Interviewer: The target is a heavy-metal-associated domain-containing protein from Eubacteriales, possibly just one domain of it: MKRILKVHGMKCEGCSEAIEKALEKFDEIDVVTANFASGHVDIESKEEFDLAKAKKAIEDLGYEVEDYEGVE

The starting design is a 94-residue minibinder: SLARRRRIKQLQRELKSDFRGLARKFGLSAHAYEIGMEYIRKIMISAMKGDKRGVLNYFRLFRETVSLYMNGEARRELRRILDKFRRKLIEVLN

A model of the two together, with the target as the first chain:
Amino acid sequence: MKRILKVHGMKCEGCSEAIEKALEKFDEIDVVTANFASGHVDIESKEEFDLAKAKKAIEDLGYEVEDYEGVE
Amino acid sequence: SLARRRRIKQLQRELKSDFRGLARKFGLSAHAYEIGMEYIRKIMISAMKGDKRGVLNYFRLFRETVSLYMNGEARRELRRILDKFRRKLIEVLN
Repeated sequence: MKRILKVHGMKCEGCSEAIEKALEKFDEIDVVTANFASGHVDIESKEEFDLAKAKKAIEDLGYEVEDYEGVE
Repeated sequence: SLARRRRIKQLQRELKSDFRGLARKFGLSAHAYEIGMEYIRKIMISAMKGDKRGVLNYFRLFRETVSLYMNGEARRELRRILDKFRRKLIEVLN
């Protein structure tokens, strides 16, 4: 299941990497890709994964998160 | 299996780390970086599905497409990185 979060304040590759590391800890997340240029965090996860957990983890790092659903 | 899935997730981290190192070393444009990261995503989704053909196809496309933005030295380093992870990932799927 693919979800996209839009994240504000992600300014460099290091920011992208930190977000990815935080999200990779969730067992339900299979693939995560953070792109600092677009501010998008692409999440491939199991259907039962609660996206609010990903938002919380990113916000705990100090970034602002908007809800954005992309469907493919 | 849980062991296979965990190994694929580990390889995802390592591949991203190596590609980011290459991007910094050779000053890849934001555009070329974004293309490479998108191919990494596609590779890993294919690997999670057990789709060996998809894995091989996206590694090839990654090399062909991102190489267009690189000099010869960067291309050789990209090839080295991609060949390493292609072999490791296919081994996991066997």

Where do they meet?

Designer: At a largely acidic site on the target. It includes a helix carrying Glu13, Glu17, Glu20 and Glu24, a loop from Phe26 to Ile29, and a stretch of mostly strand from Asp30 to Phe36. The binder faces it with helices 1 and 2. All structures and outcomes here are computed rather than measured, with each mutation's effect inferred from how a prediction rates the interface.

Interviewer: The starting design is our parent sequence. What does the first trial, binder Lys16 to Trp, do?

Designer: It ranks far lower. Lys16, on helix 1, forms salt bridges with target Glu20 and Glu24 and a hydrogen bond to the Val32 backbone. The variant has no reliable placement, plausibly because a bulky, neutral ring cannot replace that charged tip.

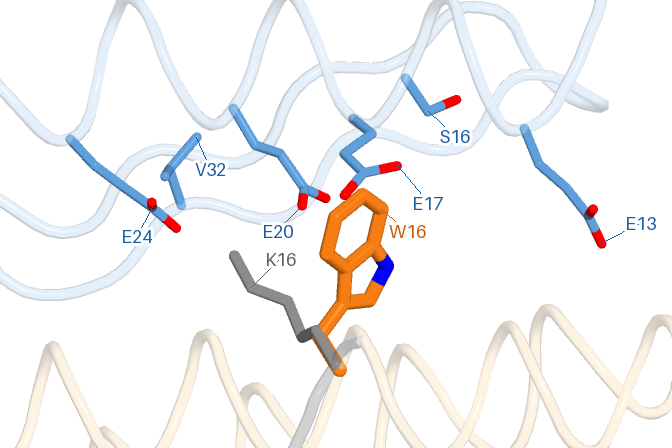
Binder Lys16 to Trp, overlaid on the parent's pose near target Glu20, Glu24 and Val32, with the old side chain gray, the new one orange and target residues blue. In every panel, a dashed line is a polar contact in that particular model; the description keeps to bonds found in a majority of the models.

Interviewer: What about Lys9 to Ser, on the same helix?

Designer: The modelled interface deteriorates. Lys9 donates hydrogen bonds to the target backbone at Glu24, Phe26 and Ile29. Serine is probably too short to reach those carbonyls, and the binder's position becomes uncertain.

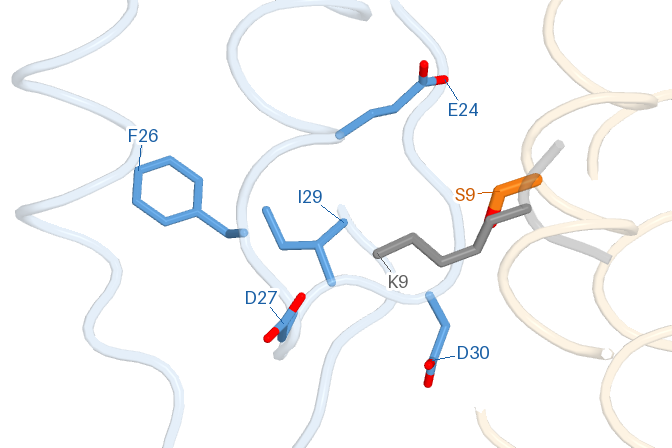
Binder Lys9 to Ser, with target Glu24, Phe26 and Ile29.

Interviewer: And Arg13 to His?

Designer: The ranking is about the same. Arg13, on helix 1, rests against target Glu24, while histidine only grazes it, suggesting that this contact contributes little. The parent sequence keeps arginine.

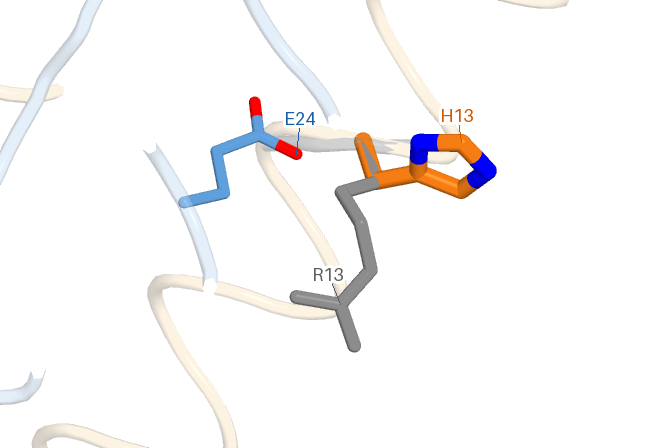
Binder Arg13 to His, beside target Glu24.

Interviewer: How does Arg5 to His fare, near the start of helix 1?

Designer: It is predicted to be tolerated, with no real gain, and is not carried forward. Arg5 forms a salt bridge with target Asp30 and hydrogen bonds to the backbone of Asp27 and Ile29, though it lies near the target's positive Lys46. Histidine makes a hydrogen bond to Asp30. Meanwhile, binder Arg6 gains a salt bridge to target Asp27, and binder Arg24 settles against target Glu13, which may compensate.

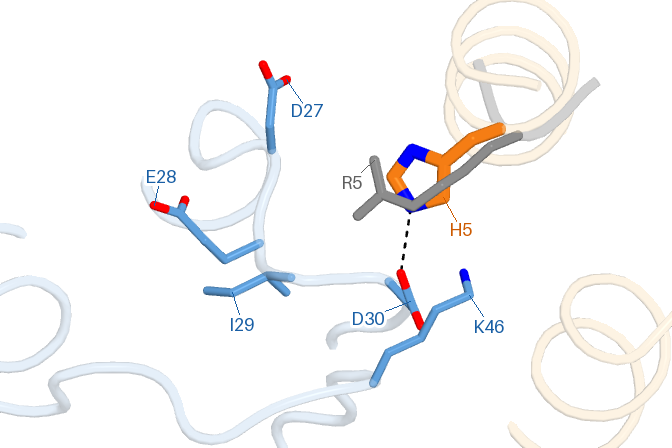
Binder Arg5 to His, with target Asp27, Ile29, Asp30 and Lys46.

Interviewer: On helix 2, what happens with Arg41 to Leu?

Designer: This variant is expected to be a much weaker binder. Arg41 sits near target Lys2, so removing its positive charge might seem helpful, yet leucine leaves the complex without a dependable arrangement. The contacts do not explain this result.

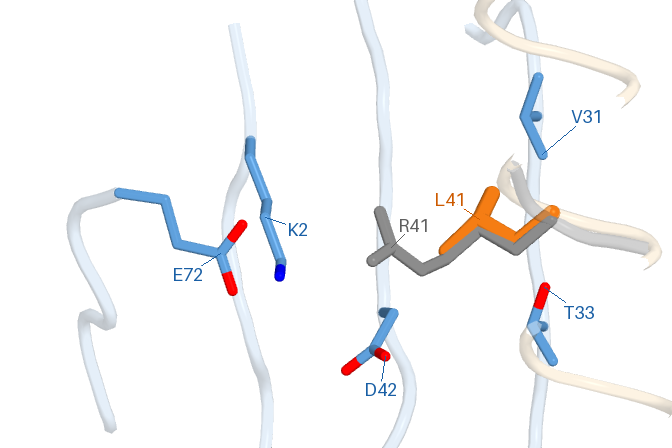
Binder Arg41 to Leu, overlaid on the parent's pose near target Lys2, Val31, Thr33 and Asp42.

Interviewer: What does Arg5 to Lys do?

Designer: It ranks lower, and the docking is uncertain. Lysine keeps the charge but lacks arginine's broad, flat tip, so it may be unable to span target Asp30 and the neighbouring loop backbone. Since histidine is tolerated, hydrogen-bond geometry seems to matter more than charge alone.

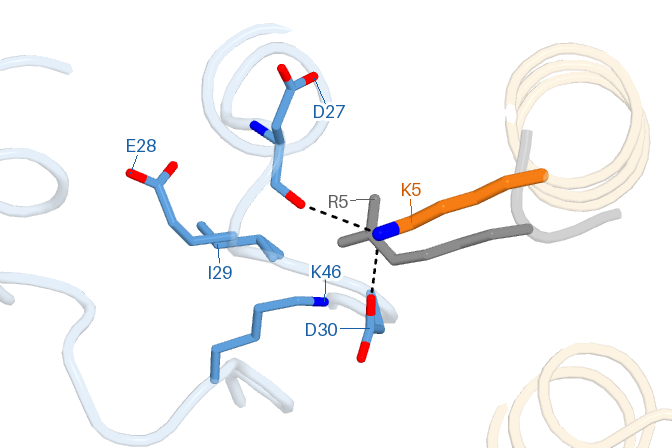
Binder Arg5 to Lys, near target Asp27, Ile29 and Asp30.

Interviewer: And Lys16 to Val?

Designer: That mutation is predicted to be severely damaging. No trustworthy pose emerges. Valine has neither the reach nor the polar tip that lysine offers to target Glu20, Glu24 and the Val32 backbone, so bulk is probably not tryptophan's only problem here.

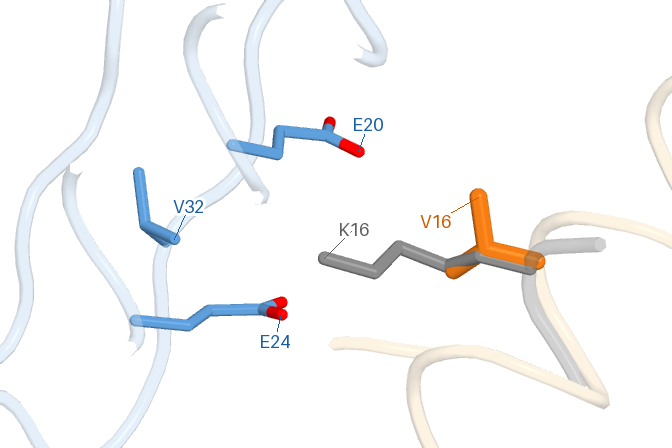
Binder Lys16 to Val, with target Glu20, Glu24 and Val32.

Interviewer: What comes of Arg6 to Gln, on helix 1?

Designer: The modelled interface improves, and this variant becomes the parent sequence. Arg6 has no consistent partner on the target, whereas glutamine forms a hydrogen bond with target Asp27. Binder Lys9 also gains a hydrogen bond to that residue's backbone. The shorter amide may fit more neatly beside the loop.

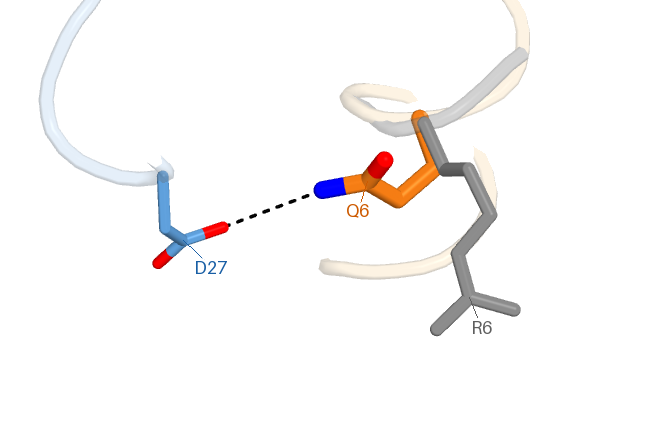
Binder Arg6 to Gln, beside target Asp27.

Interviewer: With Gln6 in place, what about Arg5 to Val?

Designer: It ranks far below the new parent sequence. There, Arg5 forms salt bridges with target Asp27 and Asp30 and a hydrogen bond to the Asp27 backbone. Valine makes no lasting contact, and binder Gln6 loses its bond to Asp27 too, suggesting that Arg5 helps hold its neighbour in place.

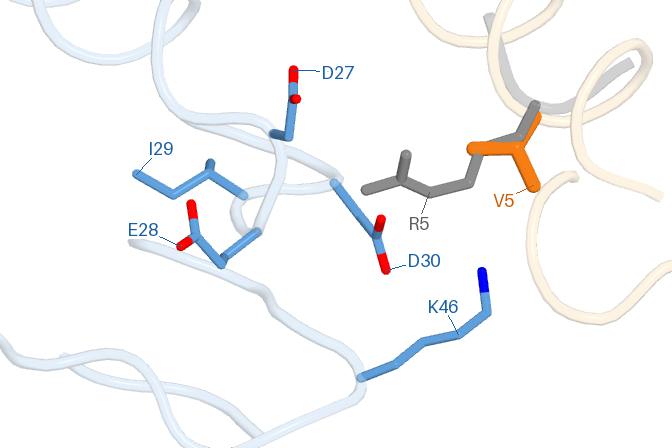
Binder Arg5 to Val, with target Asp27 and Asp30.

Interviewer: How does the Lys9 to His trial turn out?

Designer: A much weaker binder is expected. Lys9 now bonds to the target backbone at Asp27 and Ile29, while the histidine variant cannot be placed with confidence. Together with serine, this suggests that the loop's carbonyls favor a long, positively charged donor.

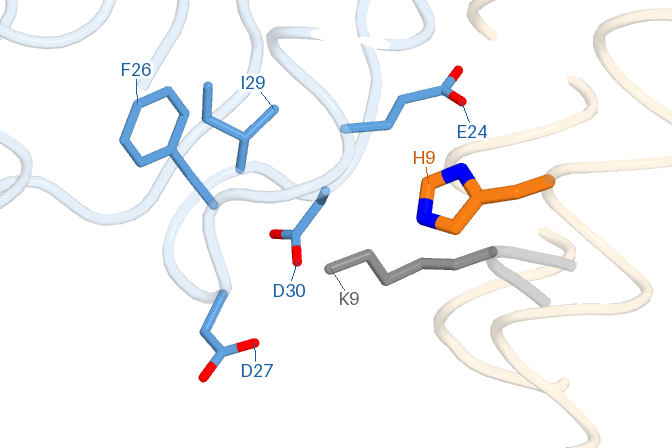
Binder Lys9 to His, near target Phe26, Asp27 and Ile29.

Interviewer: What about Arg41 to Asp?

Designer: The modelled interface deteriorates sharply. In this parent sequence, Arg41 lies against target Val31 and Thr33, still near Lys2. Aspartate yields no convincing pose. Although its charge complements Lys2, it may give up that packing and be repelled by target Asp42 and Glu44.

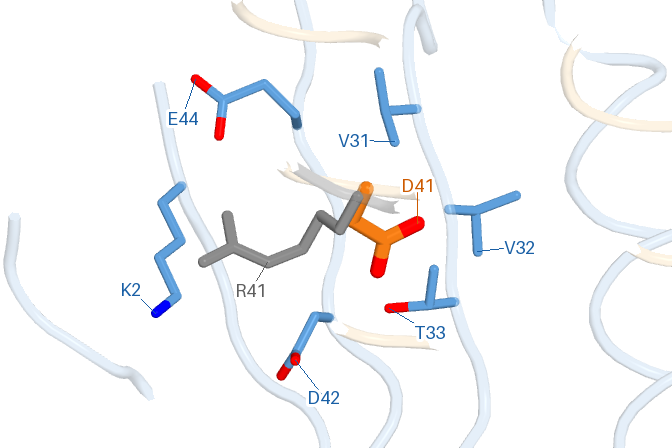
Binder Arg41 to Asp, overlaid on the parent's pose near target Lys2, Val31, Thr33, Asp42 and Glu44.

Interviewer: And Arg41 to Val?

Designer: It ranks lower. Valine still touches target Val31 but no longer Thr33. Contacts on helix 1 shift too: binder Gln6 and Lys9 lose their bonds to target Asp27. Binder Lys9 and Arg20 gain bonds to the target backbone at Phe26 and Ala34, respectively, and binder Arg13 trades packing for a salt bridge with target Glu24. These gains apparently do not cover the losses.

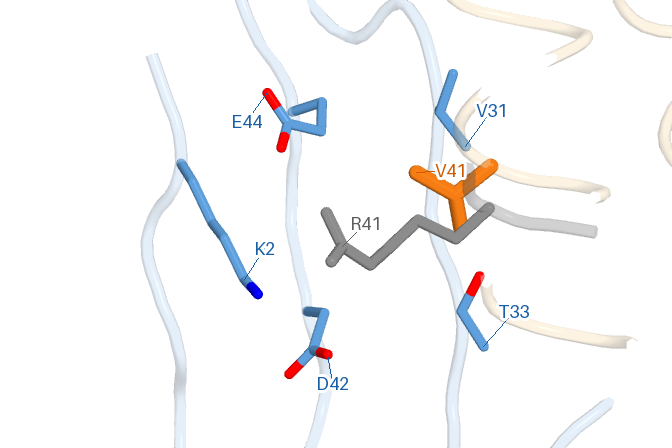
Binder Arg41 to Val, with target Lys2, Val31 and Thr33.

Interviewer: Back on helix 1, what does Arg20 to Tyr do?

Designer: It is predicted to be very damaging. Arg20 runs alongside target Glu13 and Glu17 and forms a salt bridge with target Glu20. With tyrosine, the binding mode is unresolved. A rigid, neutral ring probably suits this row of acids less than a flexible, positive side chain does.

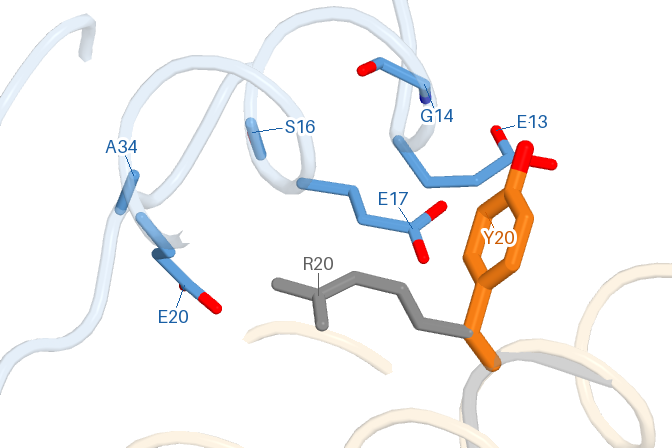
Binder Arg20 to Tyr, overlaid on the parent's pose near target Glu13, Glu17 and Glu20.

Interviewer: How about Arg5 to Ala?

Designer: That ranks far lower. Alanine gives up the salt bridges to target Asp27 and Asp30 and finds no stable contact, while binder Gln6 again loses its hydrogen bond. As with valine, a short, nonpolar side chain seems unable to secure this end of the helix.

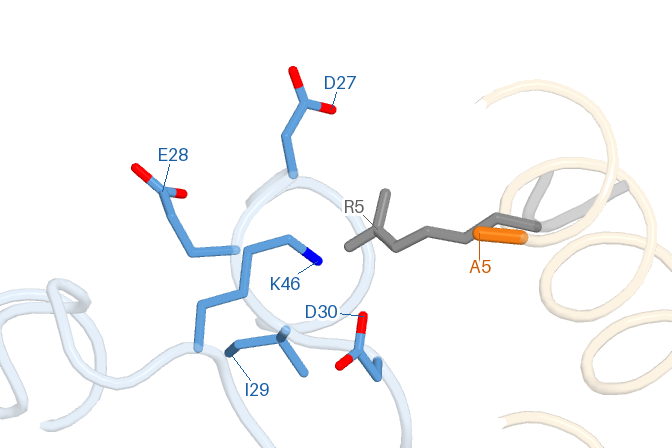
Binder Arg5 to Ala, near target Asp27 and Asp30.

Interviewer: What happens with Gln12 to Ala?

Designer: Binding is expected to be much weaker. From helix 1, Gln12 covers target Val31 and makes hydrogen bonds to the backbone of Asp30 and Val32. An amide can both donate and accept, which suits an exposed strand edge. Alanine's methyl can do neither, which may be why the prediction settles on no clear pose.

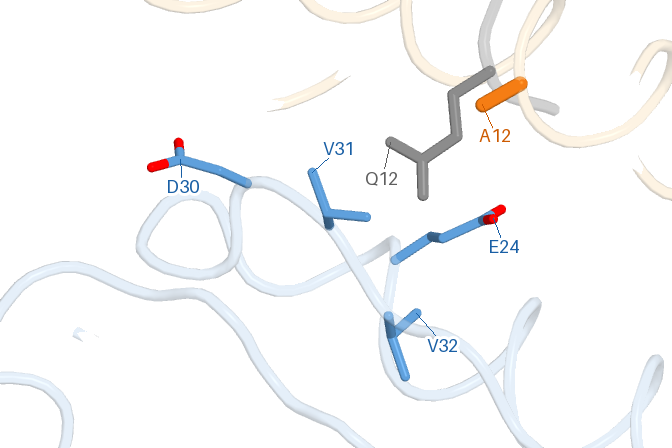
Binder Gln12 to Ala, with target Asp30, Val31 and Val32.

Interviewer: And Lys16 to Tyr?

Designer: The modelled interface deteriorates greatly, leaving the placement in doubt. Tyrosine's hydroxyl can donate a hydrogen bond, but it cannot reproduce lysine's salt bridges to target Glu20 and Glu24. Like tryptophan and valine, it points to a need for a slender, positive side chain.

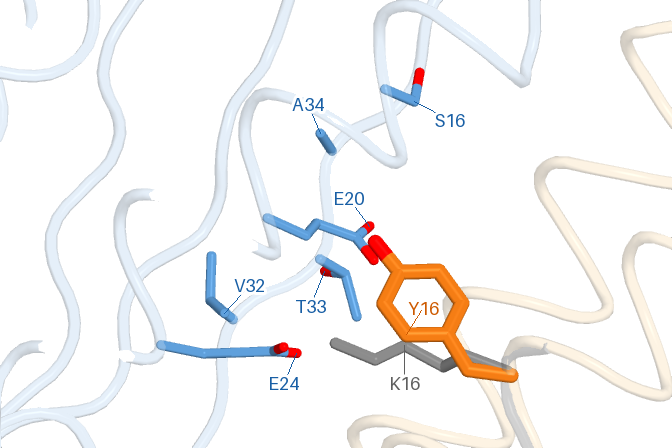
Binder Lys16 to Tyr, overlaid on the parent's pose near target Glu20, Glu24 and Val32.

Interviewer: What does Glu34 to Gln do, on helix 2?

Designer: It ranks far higher and joins Gln6 in the parent sequence. Glu34 contacts target Asn35 and Ala37 and makes a hydrogen bond to the Ser38 backbone. Glutamine keeps only the Asn35 contact, so the contacts do not account for the gain. One possibility is that removing a negative charge, while preserving shape, eases repulsion from an acidic target.

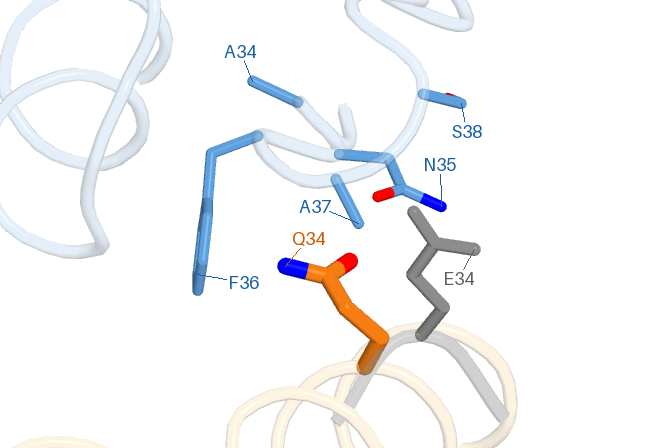
Binder Glu34 to Gln, with target Asn35, Ala37 and Ser38.

Interviewer: And from there, Gln34 to Trp?

Designer: The mutation is predicted to be highly damaging, so glutamine stays. Tryptophan still lies against target Asn35. However, binder Arg5 loses its salt bridge to target Asp27, binder Lys9 exchanges the target's Asp27 backbone for that of Glu24, and binder Tyr33 leaves target Phe36 while gaining a hydrogen bond to Glu13. The large ring may nudge the whole binder, so neutrality alone seems insufficient.

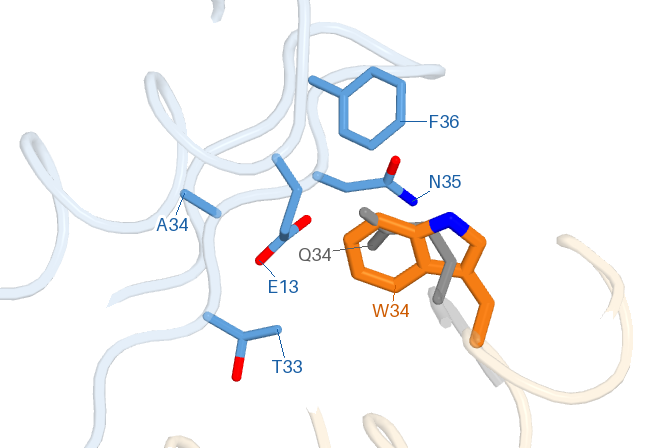
Binder Gln34 to Trp, near target Glu13, Asn35 and Phe36.

Interviewer: Which design ranks highest overall?

Designer: The one carrying Arg6 to Gln and Glu34 to Gln. It ranks far above the start, and its interface is confidently predicted: SLARRQRIKQLQRELKSDFRGLARKFGLSAHAYQIGMEYIRKIMISAMKGDKRGVLNYFRLFRETVSLYMNGEARRELRRILDKFRRKLIEVLN

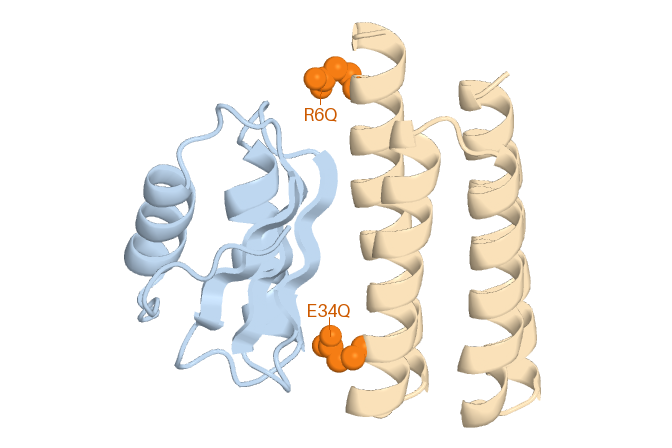
The final complex, with the target pale blue, the binder pale orange and the changed side chains, Gln6 and Gln34, as orange spheres.

Interviewer: So what does this target want from a binder?

Designer: The predictions favor a helix 1 that engages both acidic side chains and exposed backbone. That means binder Arg5 and Gln6 at the target's Asp27 loop, Lys9 reaching the loop's carbonyls, Gln12 offering an amide to the strand, and Lys16 and Arg20 presenting long, positive side chains to the acidic helix. Histidine is tolerated at binder position 5 or 13, at least in the starting design.

On helix 2, they favor a neutral, moderately sized glutamine at 34, and arginine over leucine, aspartate or valine at 41, despite the nearby target Lys2. Binder Tyr33, Met44, Ile45 and Met48 add packing, though no trial tests them.

They argue against short, nonpolar residues at binder positions 5, 12 and 16, serine or histidine at 9, and large aromatic rings at 16, 20 and 34. Even lysine in place of Arg5 ranks lower, so the predictions reward reach and hydrogen-bond geometry as well as charge.